The target is a GNAT superfamily N-acetyltransferase from Hymenobacteraceae.

Target sequence: MNYKLNPDYNTIDWKKMDDIFAKVGWSVRQPEDIRASFEKSSYSVFIYDEAGEVVAFGRTVDDGKYYAQLADIVVDPDYQGEGVGSFIVETLVDQLQGYHFITLTAAPGKSDFYEAIGWKKQTSAYIWPLTDKQKRQHTEEN

Starting nanobody (VHH), numbered sequentially along the chain: QVQLVESGGGLVQAGGSLRLSCAASGSISSFDSMGWYRQAPGKQRELVAAIIGETIIIYADSVKGRFTLSRDNAKNTVYLQMNSLKPEDTAVYYCNVFRKRSYWGQGTQVTVSS

In silico complex, binder last:
Amino acid sequence: MNYKLNPDYNTIDWKKMDDIFAKVGWSVRQPEDIRASFEKSSYSVFIYDEAGEVVAFGRTVDDGKYYAQLADIVVDPDYQGEGVGSFIVETLVDQLQGYHFITLTAAPGKSDFYEAIGWKKQTSAYIWPLTDKQKRQHTEEN
Amino acid sequence: QVQLVESGGGLVQAGGSLRLSCAASGSISSFDSMGWYRQAPGKQRELVAAIIGETIIIYADSVKGRFTLSRDNAKNTVYLQMNSLKPEDTAVYYCNVFRKRSYWGQGTQVTVSS
């Protein structure tokens, strides 16, 4: 396998990216919207198999200086459980040296993955829920 | 506590080869990843190659096909075979291992002259 940090986005197969998002059960996205979101990131990582196909990726949502969130940490199911996800996370965090605050919102059921590689639950985080699903998945409802 | 000792750096002409070695003070099979980073003057440190878990090897795209990462668990040593070297490969090369945190060697200089 090989990786690229911040590749030329004209070389990325954004339809393949959409296919991988779909394989992991995320909502439908348009390839052009996926590209537009990555273009806002200071850092992105792409993992390629031996055939040159993208099989995993991740990005930052950040201000270039103080605050960053890891976003879209996705590994094709055929490559999960091999440490590829932790590699992406570590690579992105390494690029964020000097930032004041690095966070993420774990997908439901993924807390153990992040805790196993040293992340801590944040007690001071708040979400403005945009949907009932977000409220159920990421808030403490009474 | 982990100690890492790099060796094998030096000066080589473009097109030449070097083999870097990194000997660890503990068993290398106990780490989640191990490999090599490099840093050229005025640039950020970048991953060159890493072994992840037992079977996955990841290379930077710029070195794939030219560099080969391997390990010898019996000697607790990680190797980077660098072939077809280019002036752009000139950097300080750092051994790295990860288990809950990164451990770094002191670095070895590789200089590729044209």

Structures and binding changes alike come from a model that predicts and rates each variant's interface, not from measurement.

What does Ile58Ser, in the nanobody's CDR2, do to binding?

Prediction: The replacement is expected to hurt. Ile58 rests against the target's Asn2, Tyr3 and Phe87, whereas the serine candidate cannot be placed reliably on the target. A small polar side chain probably leaves the two aromatic rings poorly covered. The starting design remains the template, the best design so far, on which the next candidate is built.

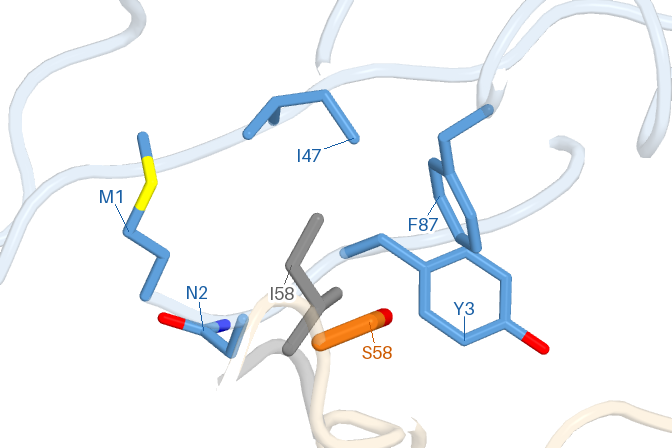
Ile58Ser is overlaid on the earlier design's pose, with the old side chain gray, the new one orange, and target residues Met1, Asn2, Tyr3, Ile47 and Phe87 blue. In every panel, a dashed line is a polar contact in that particular model; only those that persist from model to model count as bonds in the text.

How does Ile56Pro, also in CDR2, compare with the template?

Prediction: Predicted binding is weaker, and the template stays. Ile56 lies against the target's Met1 and Glu82; with proline, the modelled arrangement is uncertain. Proline offers less hydrophobic reach and restricts the backbone, which may disturb the neighboring main-chain hydrogen bond between binder Ile57 and target Met1.

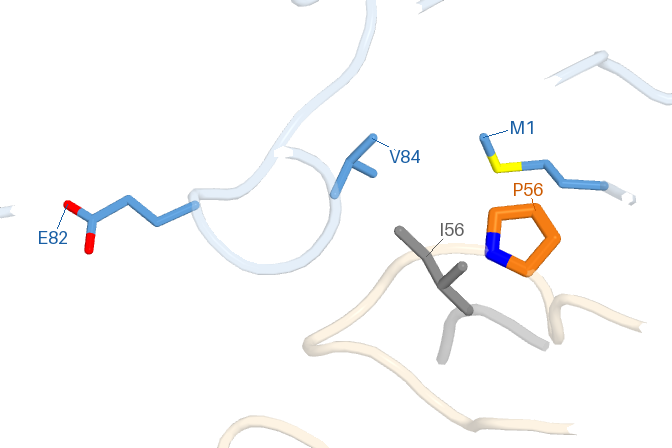
Ile56Pro is shown with target Met1, Glu82 and Val84.

What happens with Tyr59Glu+Phe98Tyr, which changes CDR2 and CDR3 together?

Prediction: Predicted affinity decreases, so neither replacement is kept. In the template, Tyr59 forms backbone hydrogen bonds with the backbone of target Met1 and Tyr3, and Phe98 leans on target Glu90. The candidate has no dependable binding geometry, and this pair alone cannot show whether the new charge, the added hydroxyl or both are responsible.

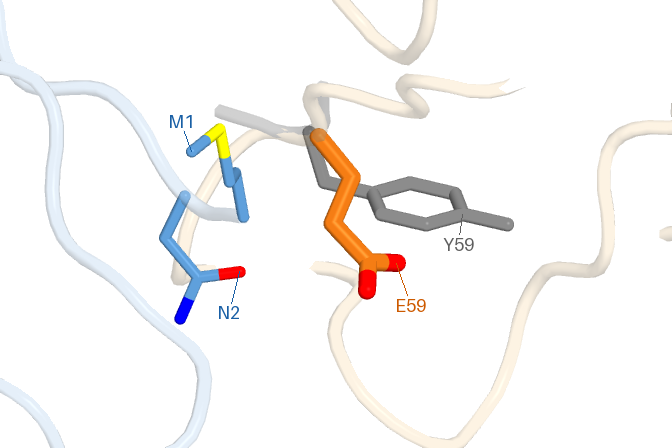
Tyr59Glu appears beside target Met1 and Asn2.

What is the effect of Ile52Leu in CDR2?

Prediction: It is predicted to stabilize the complex, and Leu52 enters the template. Like isoleucine, leucine sits against the target's Gly83 and Phe87, while binder Ile58 gains contacts with target Met1 and Ile47. Moving the side-chain branch away from the backbone may let CDR2 settle more closely onto this nonpolar patch.

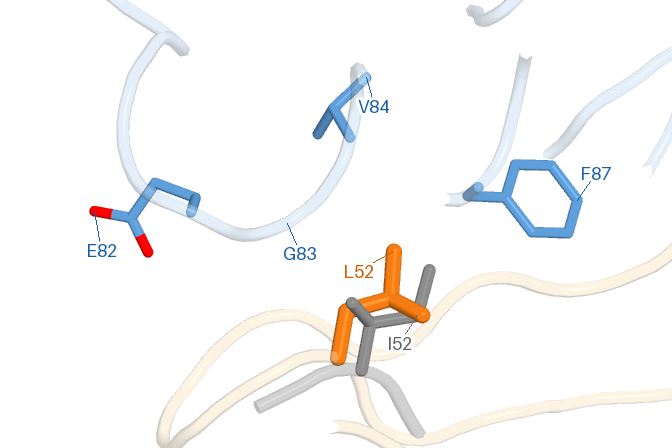
Ile52Leu is shown with target Glu82, Gly83, Val84 and Phe87.

How does a candidate with Ile57Thr in CDR2 fare?

Prediction: Predicted affinity is about the same, and the template keeps Ile57. Either residue makes the same main-chain hydrogen bond with target Met1, which suggests that the backbone matters more here than the side chain. Elsewhere, the salt bridge from framework Arg45 to target Asp94 disappears at no evident cost.

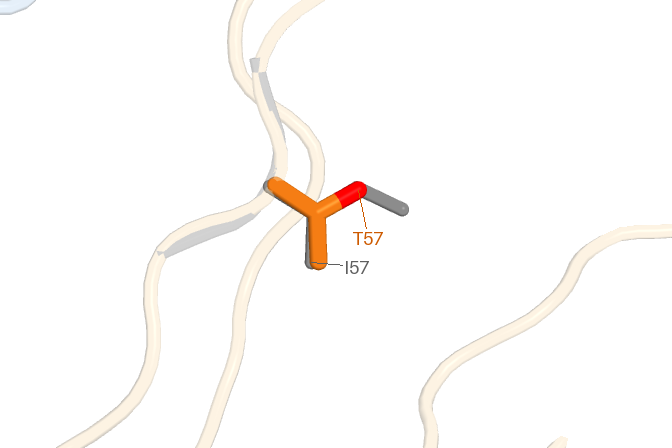
Ile57Thr is shown with no target residue near enough to draw.

What follows from Thr55His in CDR2?

Prediction: Predicted binding is essentially unchanged, so Thr55 stays. Threonine only grazes the target's Glu82, and histidine does no more. The imidazole ring is capable of hydrogen bonding, but it appears to find no useful partner here.

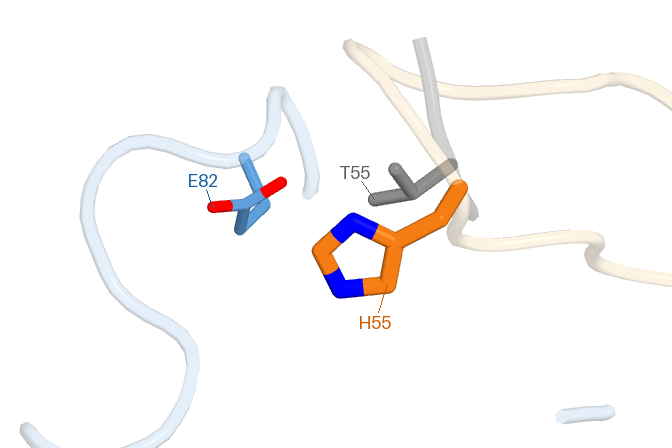
Thr55His appears beside target Glu82.

What does the CDR2 replacement Tyr59Glu do on its own?

Prediction: Predicted affinity is far lower, and the candidate is set aside. Tyr59 pairs with the backbone of target Met1 and Tyr3, but no trustworthy complex emerges with glutamate. Those bonds do not by themselves explain the loss, since glutamate has the same backbone atoms. The aromatic ring may hold the strand in shape, or a negative charge may be poorly tolerated here. This replacement could also account for the earlier result with Tyr59Glu+Phe98Tyr, although the templates differ.

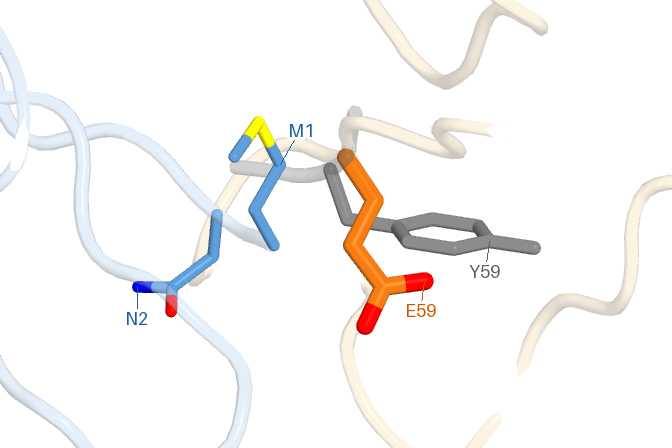
Tyr59Glu is shown with target Met1 and Asn2.

How does Tyr59Asp, at the same position, compare with the template?

Prediction: It is predicted to destabilize the complex greatly, and Tyr59 is retained. The candidate's placement is too uncertain to tell whether the backbone bonds to target Met1 and Tyr3 survive. Acidic side chains of two lengths give similar results, pointing to the charge or the missing ring without separating the two.

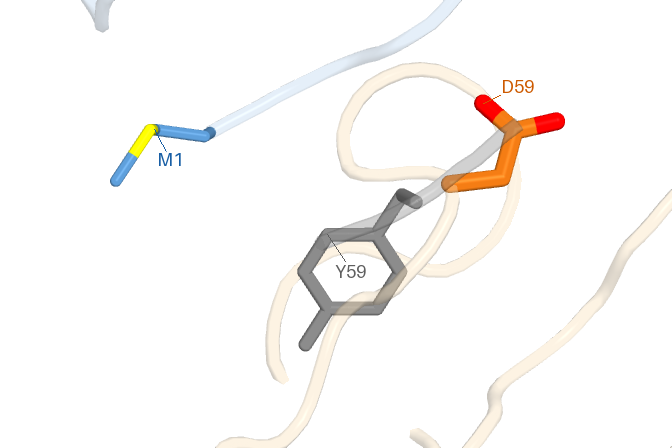
Tyr59Asp appears beside target Met1.

What happens when Gly53Ser adds a side chain in CDR2?

Prediction: Predicted affinity increases, and Ser53 joins the template. Glycine hardly reaches the target's Glu82, whereas serine lies against it and forms a hydrogen bond. A short hydroxyl donor suits an acidic partner, which probably explains the gain, even though binder Phe98 loses a contact with target Ile117.

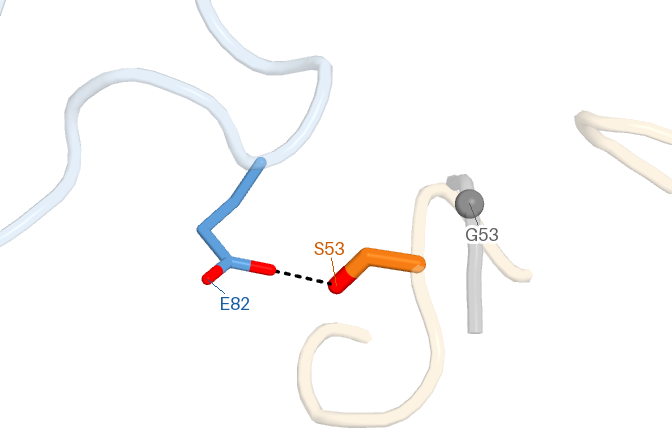
Gly53Ser is shown with target Glu82.

What is the effect of Leu52Asp in CDR2?

Prediction: Predicted binding is much weaker, so Leu52 stays. In the current template, leucine covers the target's Gly83, Val84 and Phe87; with aspartate, the model finds no convincing way to seat the nanobody. Burying a carboxylate on this nonpolar patch would likely strip away its water without supplying a compensating partner.

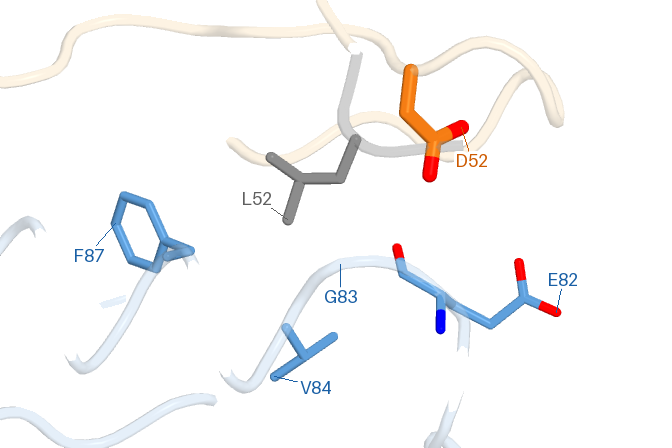
Leu52Asp is overlaid on the earlier design's pose with target Glu82, Gly83, Val84 and Phe87.

How does Thr55Tyr in CDR2 fare?

Prediction: The replacement is expected to hurt and is not kept. In the template that carries Ser53, Thr55 makes a hydrogen bond to target Glu82, while tyrosine merely brushes that residue. Its hydroxyl probably sits too far out to preserve the bond. Histidine may have been neutral earlier because that template had no such bond to lose.

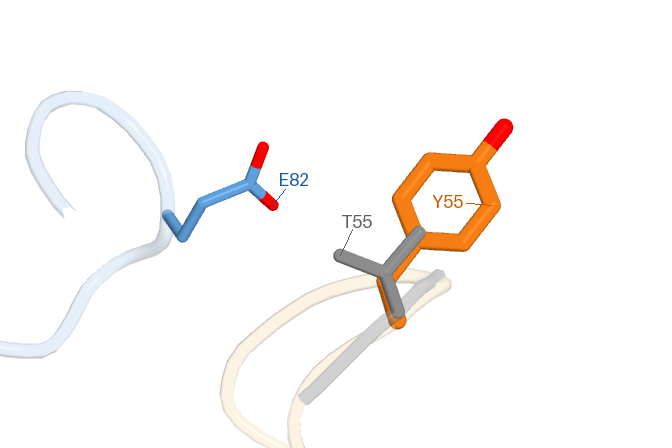
Thr55Tyr appears beside target Glu82.

What results from Thr55Arg+Ile58Met, both in CDR2?

Prediction: Predicted affinity is higher, and both replacements pass into the template. Arg55 trades threonine's hydrogen bond for a salt bridge with target Glu82 and also lies along that residue. Met58 touches the same target residues as Ile58: Met1, Asn2, Tyr3, Ile47 and Phe87. The charge pairing may help, as may the fit of a flexible methionine, but neither replacement is tested alone, so the credit cannot be assigned.

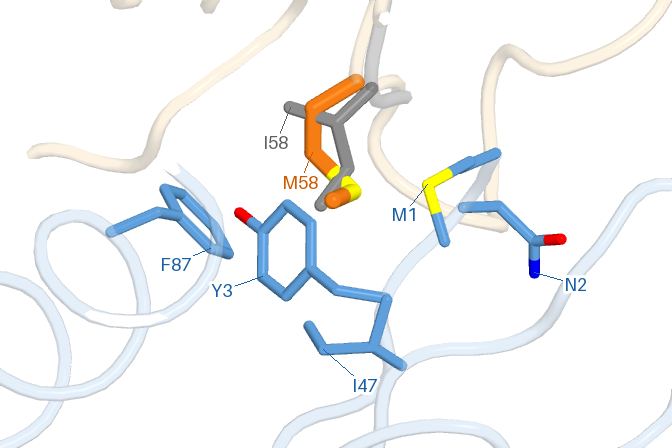
Ile58Met is shown with target Met1, Asn2, Tyr3, Ile47 and Phe87.

What does Ile57Thr in CDR2 do on this template?

Prediction: Predicted affinity again holds roughly steady, and Ile57 remains. The main-chain hydrogen bond to target Met1 is present before and after. Isoleucine and threonine are both beta-branched and comfortable in a strand, which may be why they are interchangeable on two different templates.

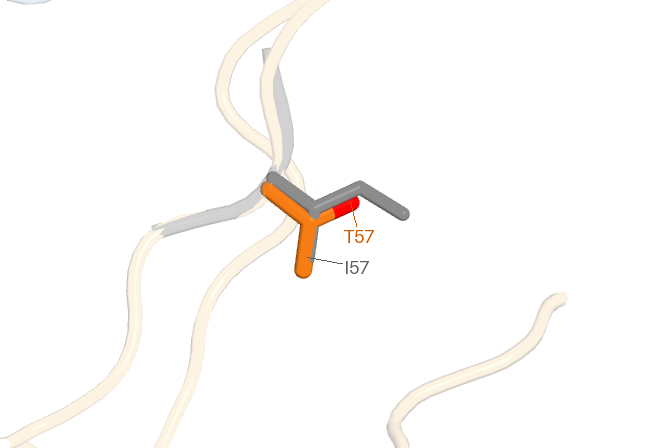
Ile57Thr appears without target residues, as none is close enough to draw.

What happens with Ser33Phe in CDR1?

Prediction: It is expected neither to help nor to hurt, so the template keeps Ser33. Neither serine nor phenylalanine makes a consistent contact with the target, so the added ring seems to have nothing to engage. Binder Leu52 picks up a contact with target Val84, with no clear benefit.

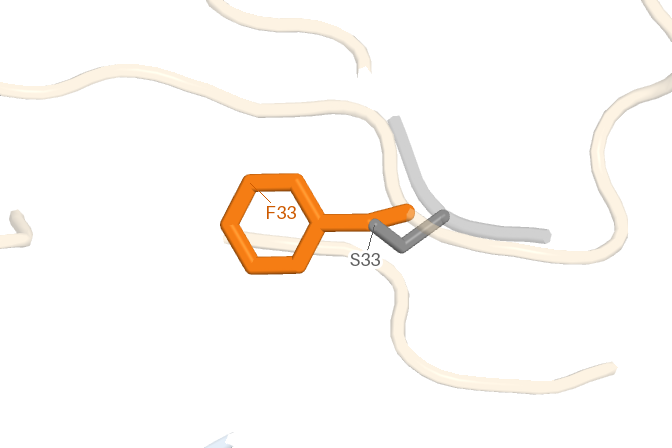
Ser33Phe is shown with no target residue within drawing distance.

How does Phe98Lys in CDR3 compare with the template?

Prediction: Predicted binding is stronger, and Lys98 is kept. Although Phe98 touches target Glu90 in the starting design, it has no lasting target contact in this template. Lysine forms a salt bridge with Glu90, and its long, positively charged side chain plausibly suits that acidic helix residue better than an aromatic ring does.

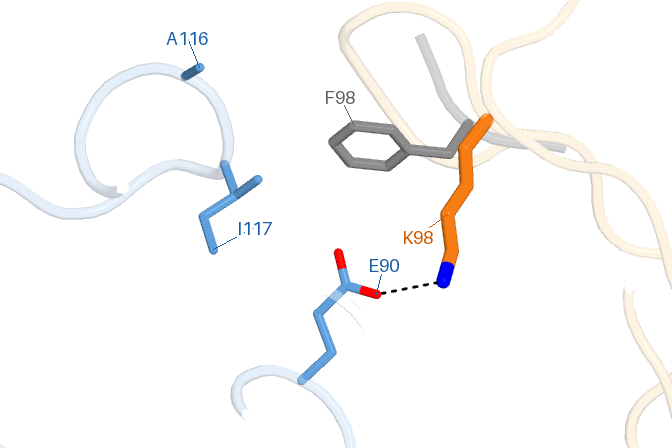
Phe98Lys is shown with target Glu90, Ala116 and Ile117.

The best design overall carries Ile52Leu+Gly53Ser+Thr55Arg+Ile58Met+Phe98Lys. Its predicted binding is far stronger than that of the starting nanobody, and its interface is modelled with confidence.

Final sequence: QVQLVESGGGLVQAGGSLRLSCAASGSISSFDSMGWYRQAPGKQRELVAAILSERIIMYADSVKGRFTLSRDNAKNTVYLQMNSLKPEDTAVYYCNVKRKRSYWGQGTQVTVSS

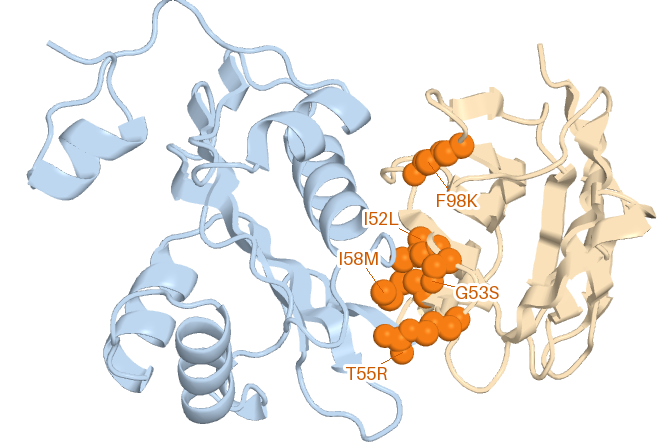
The whole final complex is shown with the target pale blue, the binder pale orange, and the side chains that differ from the start as orange spheres.

The predictions favor a binder that pairs its backbone with the target's N-terminal strand. Binder residues 57, 59 and 61 make main-chain hydrogen bonds along the stretch from target Met1 to Tyr3. Position 57 accepts isoleucine or threonine, whereas position 59 does best with tyrosine among the residues tried. The framework contributes further contacts that no replacement tests: Leu47 and Ala60 lie against target Tyr3, and Lys64 forms a salt bridge with target Glu50.

Beside that strand, the predictions favor hydrophobic side chains on the binder: leucine at 52 against target Phe87, isoleucine at 56 against target Met1, and methionine or isoleucine at 58 among target Tyr3, Ile47 and Phe87. For the nearby acidic residues, they favor hydrogen-bond donors and positive charges, with Ser53 at target Glu82 and Lys98 at target Glu90. Arg55 fits this pattern, reaching target Glu82 and the backbone of target Asp78 in the final design, although its predicted benefit is seen only together with Met58.

Added bulk at binder position 33 brings no predicted gain. The replacements the predictions argue against are proline at 56, serine at 58, tyrosine at 55 and, most strongly, aspartate at 52 or either acidic residue at 59.